Target, peptide alpha-N-acetyltransferase from Algoriphagus yeomjeoni (possibly one domain of it): MAGMVTCSVEHEVGKIGLIAVAEKYQGQGWGKKLVKAAEYKCYQAGAKEMLIPTQETNLPACKLYQSLGYTSAQRGHVYHWWKS

Starting design, a 94-residue minibinder: GPEPEAAPPRPRRRRVLVERGPDGSITIIIVDDEGEEEDEEESRRELLRFFRRQIDRLARRSRDPEYARTLYSFLDAFARAGLRSPNEVITFLN

Folding the sequences together gives this model.
């Protein structure tokens, strides 16, 4: 097992709660795979946007989310929208 | 106004679906059907116990001590993060 992610959907907003990658698998693209898995599950459950609460000081995570098209909408939160 | 008395109170239901992907991923979906009077703290403890049972099953199938150690570290991380939503989806990638 390389990693895990948790997510939920409320009022058509998907939210990631936890992302973890085992140390020996870090730096191999598993973070991207986990976010995409959560996005797919949230999309199937009716989400129209994704929210990832994260701290600004977590630079590796912020770089990951930016590479996936997430933008900072307010301090400590990043959002991604699917075009309708 | 007063509530009409209906059938006996229904038991709280928690449904758990376990999906296996073709890529070896495992997804656990936890859905609460009735959470009106549910103690949030107790519900969180029940979910953690349920999640632990799934982790124990996976660890027992493994012959790799590092794999089992990794599973328990994810359980610990999940317990510390807590549950924030009534419907949780947990996905593991192998």
């Amino acid at each position: 097992m390389a990693g895990m992610v948790t997510c939920s959907v409320e009022h058509e907003v998907g939210k990631i709660g936890l992302i973890a990658v085992a140390e020996k698998y870090q730096g191999q693209g598993w973070g991207k795979k986990l976010v995409k898995a959560a996005e797919y599950k949230c999309y199937q459950a009716g989400a129209k946007e994704m929210l990832i609460p994260t701290q600004e000081t977590n630079l590796p995570a912020c770089k990951l989310y930016q590479s996936l098209g997430y933008t900072s909408a307010q301090r400590g939160h990043v959002y991604h929208w699917w075009k309708s | 106004g007063p509530e009409p008395e209906a059938a006996p109170p229904r038991p709280r239901r928690r449904r758990v679906l376990v999906e296996r992907g073709p890529d070896g991923s495992i997804t656990i979906i936890i859905v609460d059907d009735e959470g009106e009077e549910e103690d949030e703290e107790e519900s969180r403890r029940e979910l953690l116990r349920f999640f632990r049972r799934q982790i124990d099953r996976l660890a027992r199938r493994s012959r790799d001590p590092e794999y089992a150690r990794t599973l328990y570290s994810f359980l610990d991380a999940f317990a510390r993060a807590g549950l924030r939503s009534p419907n949780e989806v947990i996905t593991f990638l192998n």

The site centers on the target's N-terminal segment, Met1 to Ser8, with a neighboring strand and a helix alongside. The binder's third strand pairs with that segment through backbone hydrogen bonds, its helices lay aromatic side chains over the surface, and glutamates meet the target's Lys24 and Lys41.

All structures and binding outcomes here are computed, and none is an experimental measurement. Every mutation is in the binder, and each candidate is built from and compared with the current lead, initially the starting design.

Claim: p.Ala81Leu would impair recognition of the target. True?

Prediction: True, recognition is impaired. Ala81, in the binder's second helix, has no steady target contact, and with leucine the complex has no reliable modelled arrangement. The larger side chain may be hard to accommodate, but no lost contact explains the result.

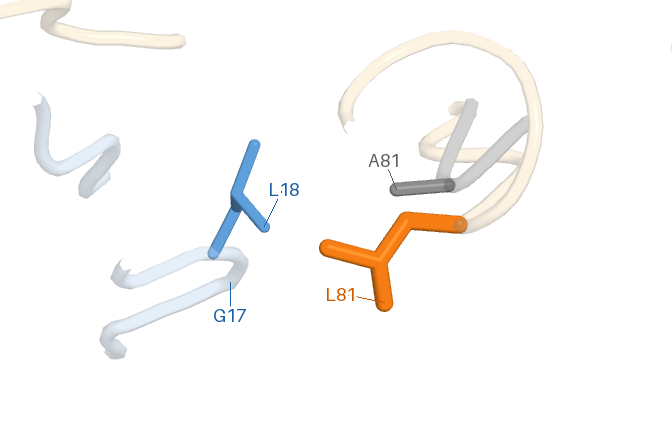
p.Ala81Leu near target Gly17 and Leu18, with the old side chain gray, the new one orange and target residues blue. The close-ups each come from a single predicted structure, whose polar contacts are dashed; a bond that most other predictions lack is treated as absent in the text.

Following p.Thr27Tyr and p.Val89Lys, how does the binder compare with the current lead?

Prediction: It binds worse. Thr27 in the second strand and Val89 in the third both rest against target Lys41, and Val89 also packs and pairs with target Cys7. The candidate's placement is uncertain. A new positive charge beside Lys41 could be repulsive, though the bulky tyrosine may also be responsible.

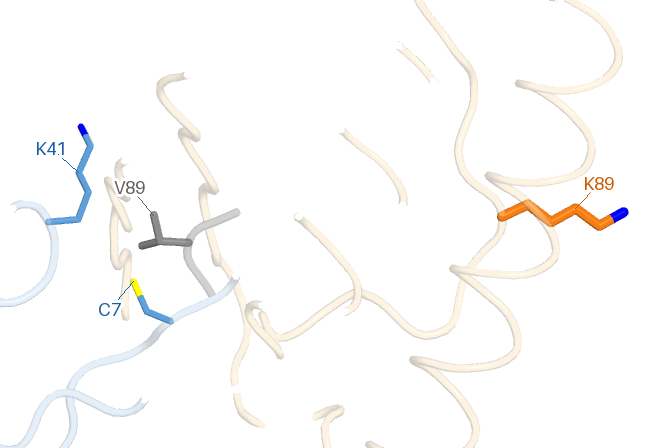
p.Val89Lys, overlaid on the lead's pose, with target Cys7 and Lys41.

Is the candidate with p.Phe78Asn and p.Ala81Lys worse at binding than the current lead?

Prediction: Yes, worse. Phe78, in the second helix, covers target Thr6 and Leu18. The mutations remove that greasy ring and put a charge one helical turn away. Either could explain why no dependable binding mode emerges.

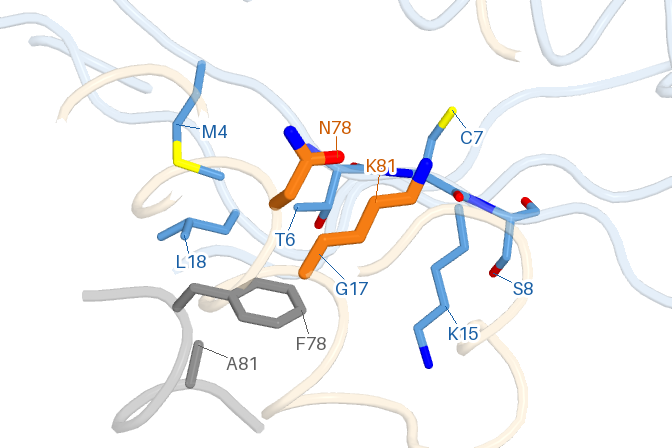
p.Phe78Asn and p.Ala81Lys, overlaid on the lead's pose, with target residues including Thr6, Gly17 and Leu18.

Briefly: what do p.Phe51Tyr and p.Thr91Val do to binding?

Prediction: They impair it. Phe51, in the first helix, lies against target Met4, while Thr91 pairs its backbone with target Val5. One mutation adds a hydroxyl at a nonpolar contact and the other removes one from the pairing strand. The resulting pose is too uncertain to show which matters.

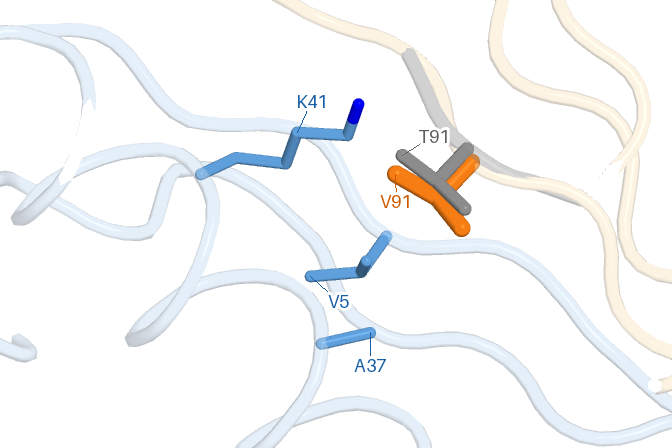
p.Thr91Val with target Val5, Ala37 and Lys41.

Is the effect of p.Thr27Val and p.Phe92Trp on affinity enhancing, neutral or detrimental?

Prediction: Detrimental. Phe92, on the pairing strand, nestles against target Met1 and Met4, and the candidate cannot be placed reliably. Tryptophan may be too large there, although the loss of Thr27's hydroxyl near target Lys41 could also contribute.

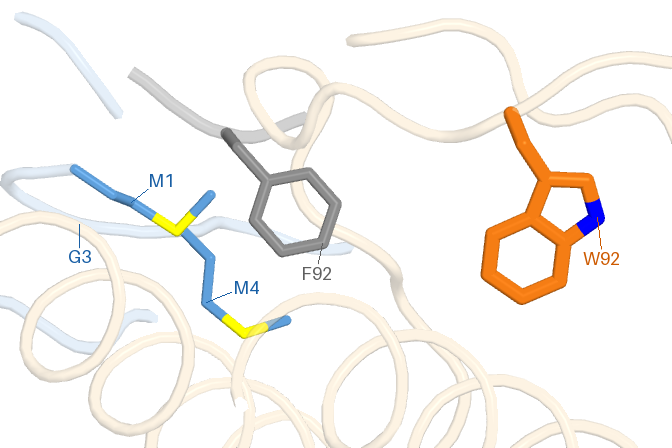
p.Phe92Trp, overlaid on the lead's pose, with target Met1, Gly3 and Met4.

Does p.Glu88Asp help, hurt or make no difference?

Prediction: It hurts. Glu88, in the third strand, only grazes target Thr6, Cys7 and Ser8, yet shortening it leaves the binding mode unresolved. Those light contacts explain little. Aspartate's poor fit to strands is one possible cause.

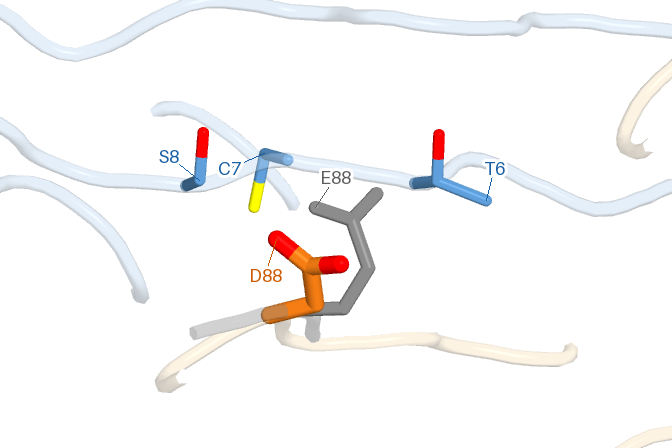
p.Glu88Asp with target Thr6, Cys7 and Ser8.

Claim: p.Phe51Asp with p.Glu66Lys would impair recognition. True?

Prediction: True, recognition is impaired. The first mutation replaces the ring on target Met4 with a charge. The second reverses the charge of Glu66, which forms a salt bridge from the second helix to target Lys24. Both are plausible liabilities, and no credible pose remains to tell them apart.

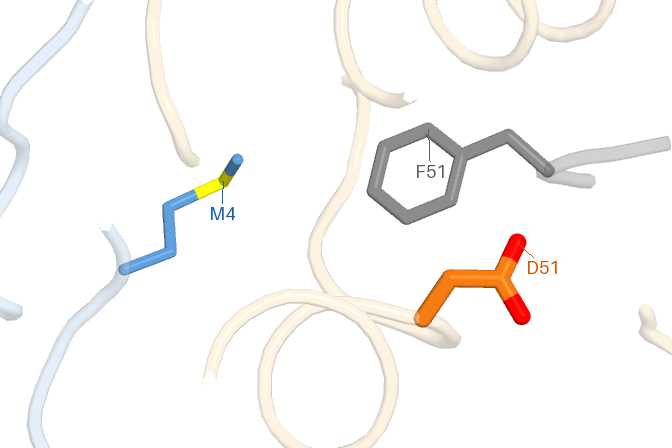
p.Phe51Asp, overlaid on the lead's pose, with target Met4.

Following p.Leu58Arg, how does the binder compare with the current lead?

Prediction: It binds worse. Leu58 sits in the first helix without any stable target contact, so the interface does not explain the arginine candidate's uncertain placement. The leucine may support the binder's own fold.

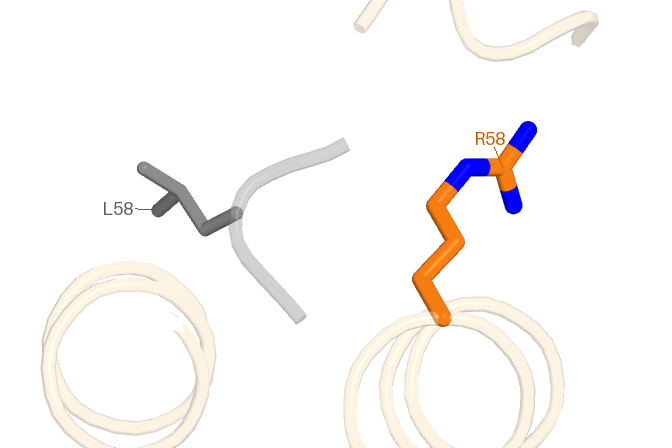
p.Leu58Arg, overlaid on the lead's pose, with no target residue close enough to draw.

Is the candidate with p.Glu66Asp and p.Glu88Ala worse at binding than the current lead?

Prediction: Yes, worse. Aspartate keeps the charge that attracts target Lys24 but has less reach, while alanine trims the side chain that brushes target Thr6 to Ser8. With no trustworthy pose, neither can be singled out.

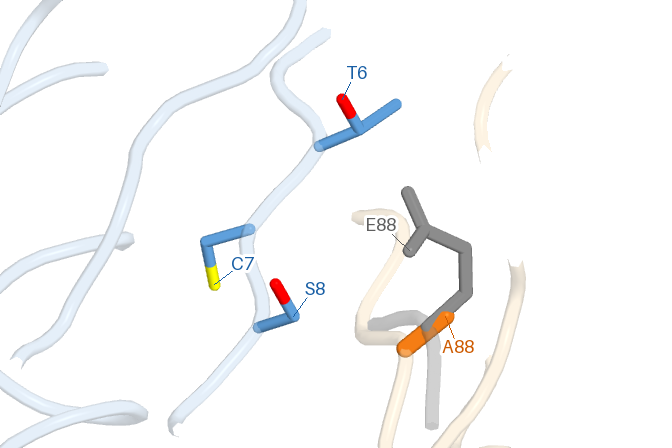
p.Glu88Ala with target Thr6, Cys7 and Ser8.

Briefly: what do p.Glu19Phe and p.Phe51Asn do to binding?

Prediction: They impair it. Phenylalanine cannot make the salt bridge that Glu19, in the first strand, forms with target Lys41. Asparagine offers target Met4 a small polar group in place of a ring. Either loss might account for the poorly defined complex.

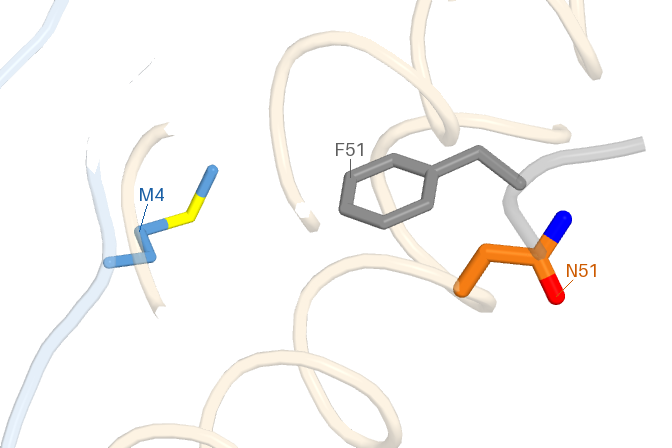
p.Phe51Asn, overlaid on the lead's pose, with target Met4.

Is the effect of p.Glu88Leu and p.Val89Ser on affinity enhancing, neutral or detrimental?

Prediction: Strongly enhancing. Leu88 skims target Thr6 to Ser8 just as glutamate does. Ser89 keeps the backbone hydrogen bond to target Cys7 but gives up valine's packing against target Lys41. These contacts do not explain the gain. Leucine might steady the strand better than the earlier aspartate or alanine, but its effect is not isolated. Both mutations enter the current lead.

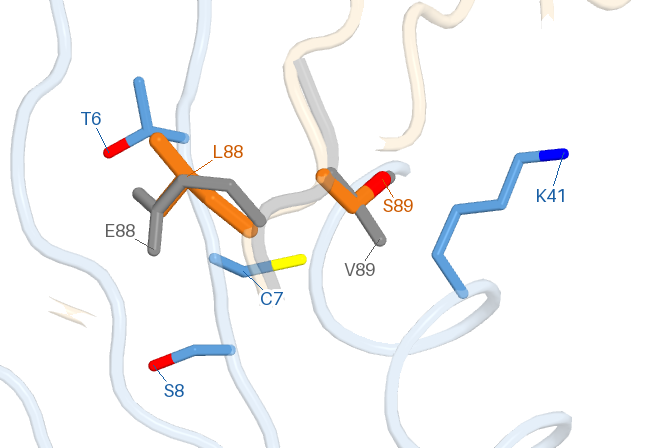
p.Glu88Leu and p.Val89Ser with target Thr6, Cys7, Ser8 and Lys41.

Does p.Phe78Thr help, hurt or make no difference?

Prediction: It hurts badly. In the current lead, Phe78 presses on target Thr6. Threonine loses that contact and only brushes target Met4 and Leu18, and the binder's Phe51 also comes away from Met4. The large ring probably helps seat its neighbors, which fits the earlier setback involving asparagine here.

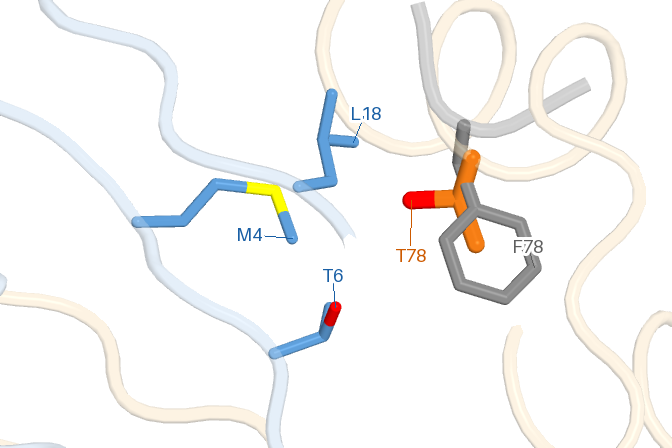
p.Phe78Thr with target Met4, Thr6 and Leu18.

Claim: p.Leu83Ala would impair recognition. True?

Prediction: True, and severely. Leu83 reaches from a binder loop to target Thr6 and Gly17, whereas alanine holds no steady contact. Glycine has no side chain, so the binder probably has to supply the bulk that fills this spot.

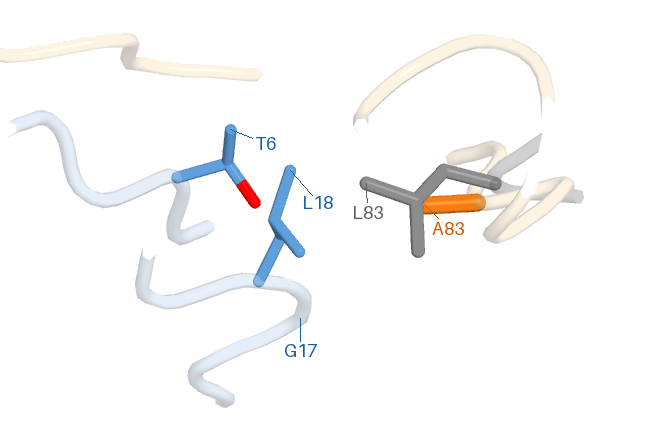
p.Leu83Ala with target Thr6, Gly17 and Leu18.

Following p.Glu66Asp and p.Ile90His, how does the binder compare with the current lead?

Prediction: It binds far worse. Glu66 both leans on target Lys24 and pairs with its charge, while Ile90 packs from the third strand onto target Met4 and Thr6. The candidate has no convincing pose. A polar ring may disrupt that packing, and the shorter acid may also cost something.

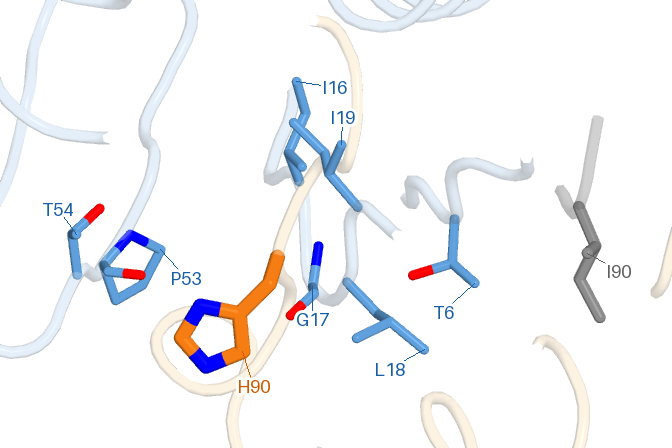
p.Ile90His, overlaid on the lead's pose, with target residues including Thr6, Gly17 and Leu18.

Is the p.Leu83Ile candidate worse at binding than the current lead?

Prediction: No, it is better. Isoleucine touches the same target residues, Thr6 and Gly17. It keeps the nonpolar bulk that alanine lacks, and its branching nearer the backbone may fit the surface or steady the loop better. Ile83 joins Leu88 and Ser89 in the current lead.

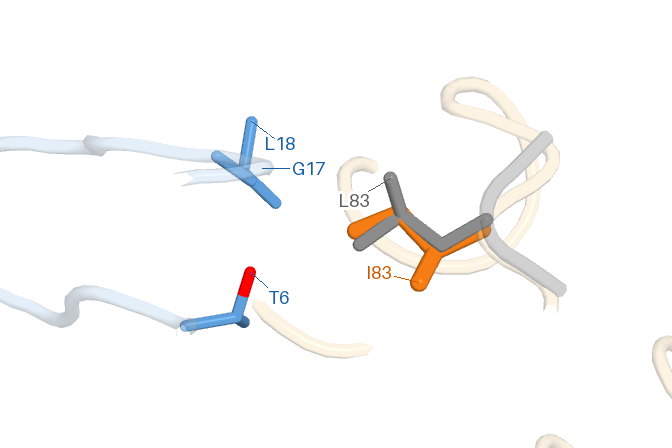
p.Leu83Ile with target Thr6, Gly17 and Leu18.

Briefly: what do p.Ser89Ile and p.Asn94Ser do to binding?

Prediction: They improve it. Ile89 retains the backbone bond and side-chain contact with target Cys7 and restores packing on target Lys41, whose long hydrocarbon stem suits a nonpolar partner. At the binder's tail, Ser94 stays as loosely associated with target Met1, Ala2 and Trp30 as asparagine. The regained packing is a plausible cause, though the mutations are not tested separately. Both are carried forward.

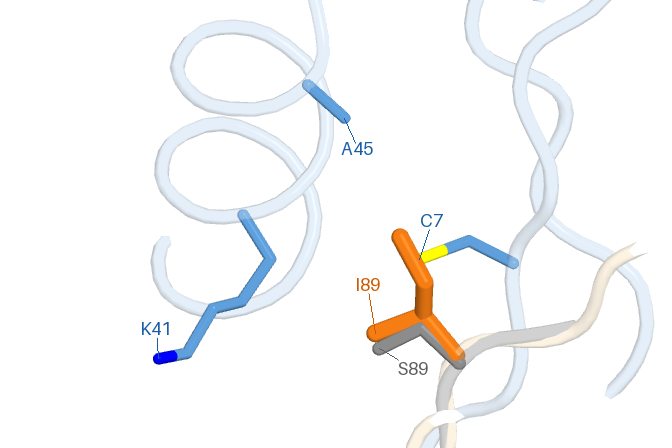
p.Ser89Ile with target Cys7, Lys41 and Ala45.

Is the effect of p.Glu66Pro and p.Ala77Gly on affinity enhancing, neutral or detrimental?

Prediction: Strongly detrimental. Proline removes the charge facing target Lys24, and glycine replaces an alanine in faint contact with target Leu18. Both substitutions can destabilize helices and both fall in the second helix, which may be why the binder's position becomes uncertain.

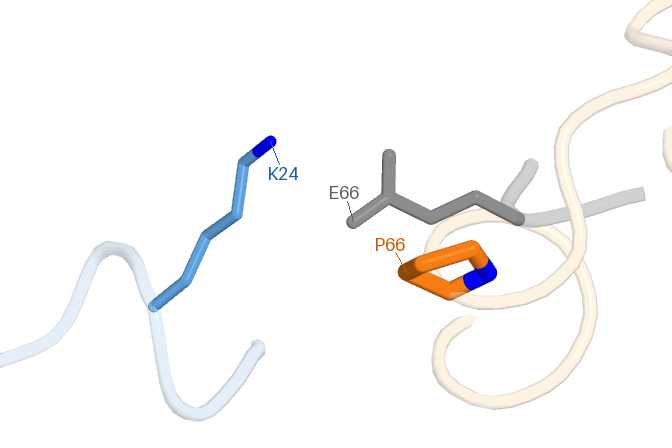
p.Glu66Pro, overlaid on the lead's pose, with target Lys24.

Does p.Phe51Gln help, hurt or make no difference?

Prediction: It hurts badly. Replacing the ring on target Met4 is enough, alone, to leave the complex without a reliable pose. Tyrosine, aspartate and asparagine also appear here in losing candidates, suggesting that the position needs a fully nonpolar side chain.

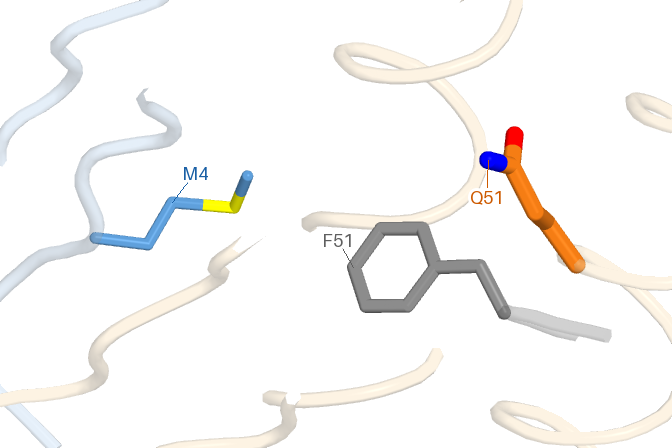
p.Phe51Gln with target Met4.

Claim: p.Leu71Phe with p.Ile89Leu would impair recognition. True?

Prediction: True, and by a wide margin. Leu71, in the second helix, now only grazes target Met1, while Ile89 fits against target Cys7 and Lys41. The candidate has no well-supported placement. Phenylalanine could crowd the helix, or leucine's shape could suit the strand less well, so the cause stays open.

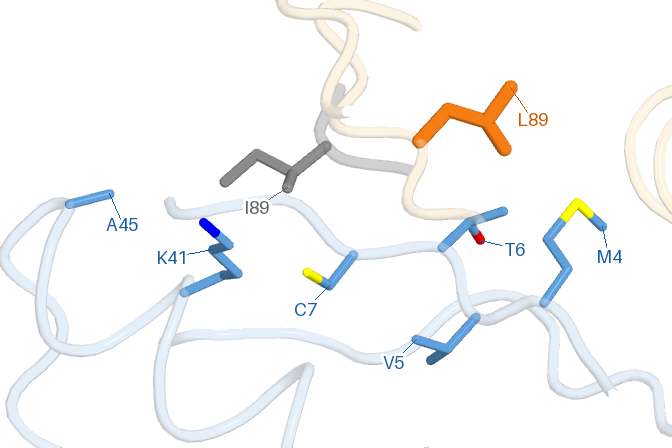
p.Ile89Leu, overlaid on the lead's pose, with target residues including Cys7, Lys41 and Ala45.

The best design overall carries p.Leu83Ile, p.Glu88Leu, p.Val89Ile and p.Asn94Ser relative to the start. It is predicted to bind far better than the starting design, with a confidently modelled interface.

Final design: GPEPEAAPPRPRRRRVLVERGPDGSITIIIVDDEGEEEDEEESRRELLRFFRRQIDRLARRSRDPEYARTLYSFLDAFARAGIRSPNLIITFLS

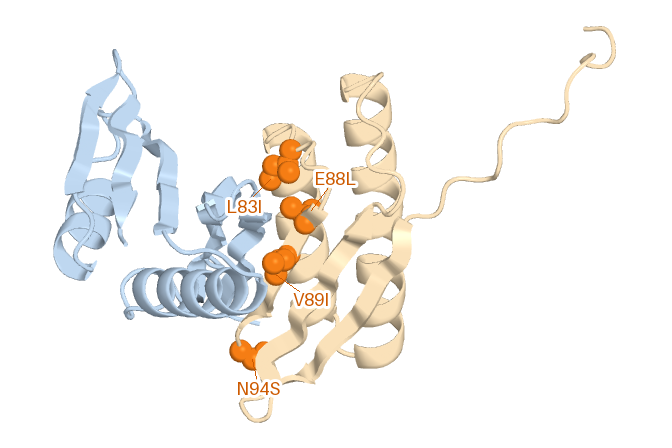
The final complex, with the target pale blue, the binder pale orange and side chains that differ from the start as orange spheres.

For this target, the predictions favor a binder strand that pairs through positions 89, 91 and 93 with the target's N-terminal segment, surrounded by well-fitted nonpolar side chains. The clearest preferences are Phe51 on target Met4, Phe78 on target Thr6, and isoleucine at 83 over target Thr6 and Gly17. Ile90 and Phe92 extend that patch. The binder's Phe74 and Leu93 also pack broadly, against the target's Met1 to Ala22 patch and its Trp30 helix respectively, though neither is varied here.

The favored strand has leucine at 88 and isoleucine at 89, facing target Cys7 and Lys41, with serine at the tail, all introduced through paired mutations. It is worth keeping the binder's Glu19 opposite target Lys41 and Glu66 opposite target Lys24, although these too are changed only in combination.

The predictions argue against small or polar replacements at 51 and 78, alanine at 83 and aspartate at 88, and more tentatively against helix breakers in the second helix. Even positions without steady target contact call for care, since arginine at 58 and leucine at 81 each weaken modelled binding.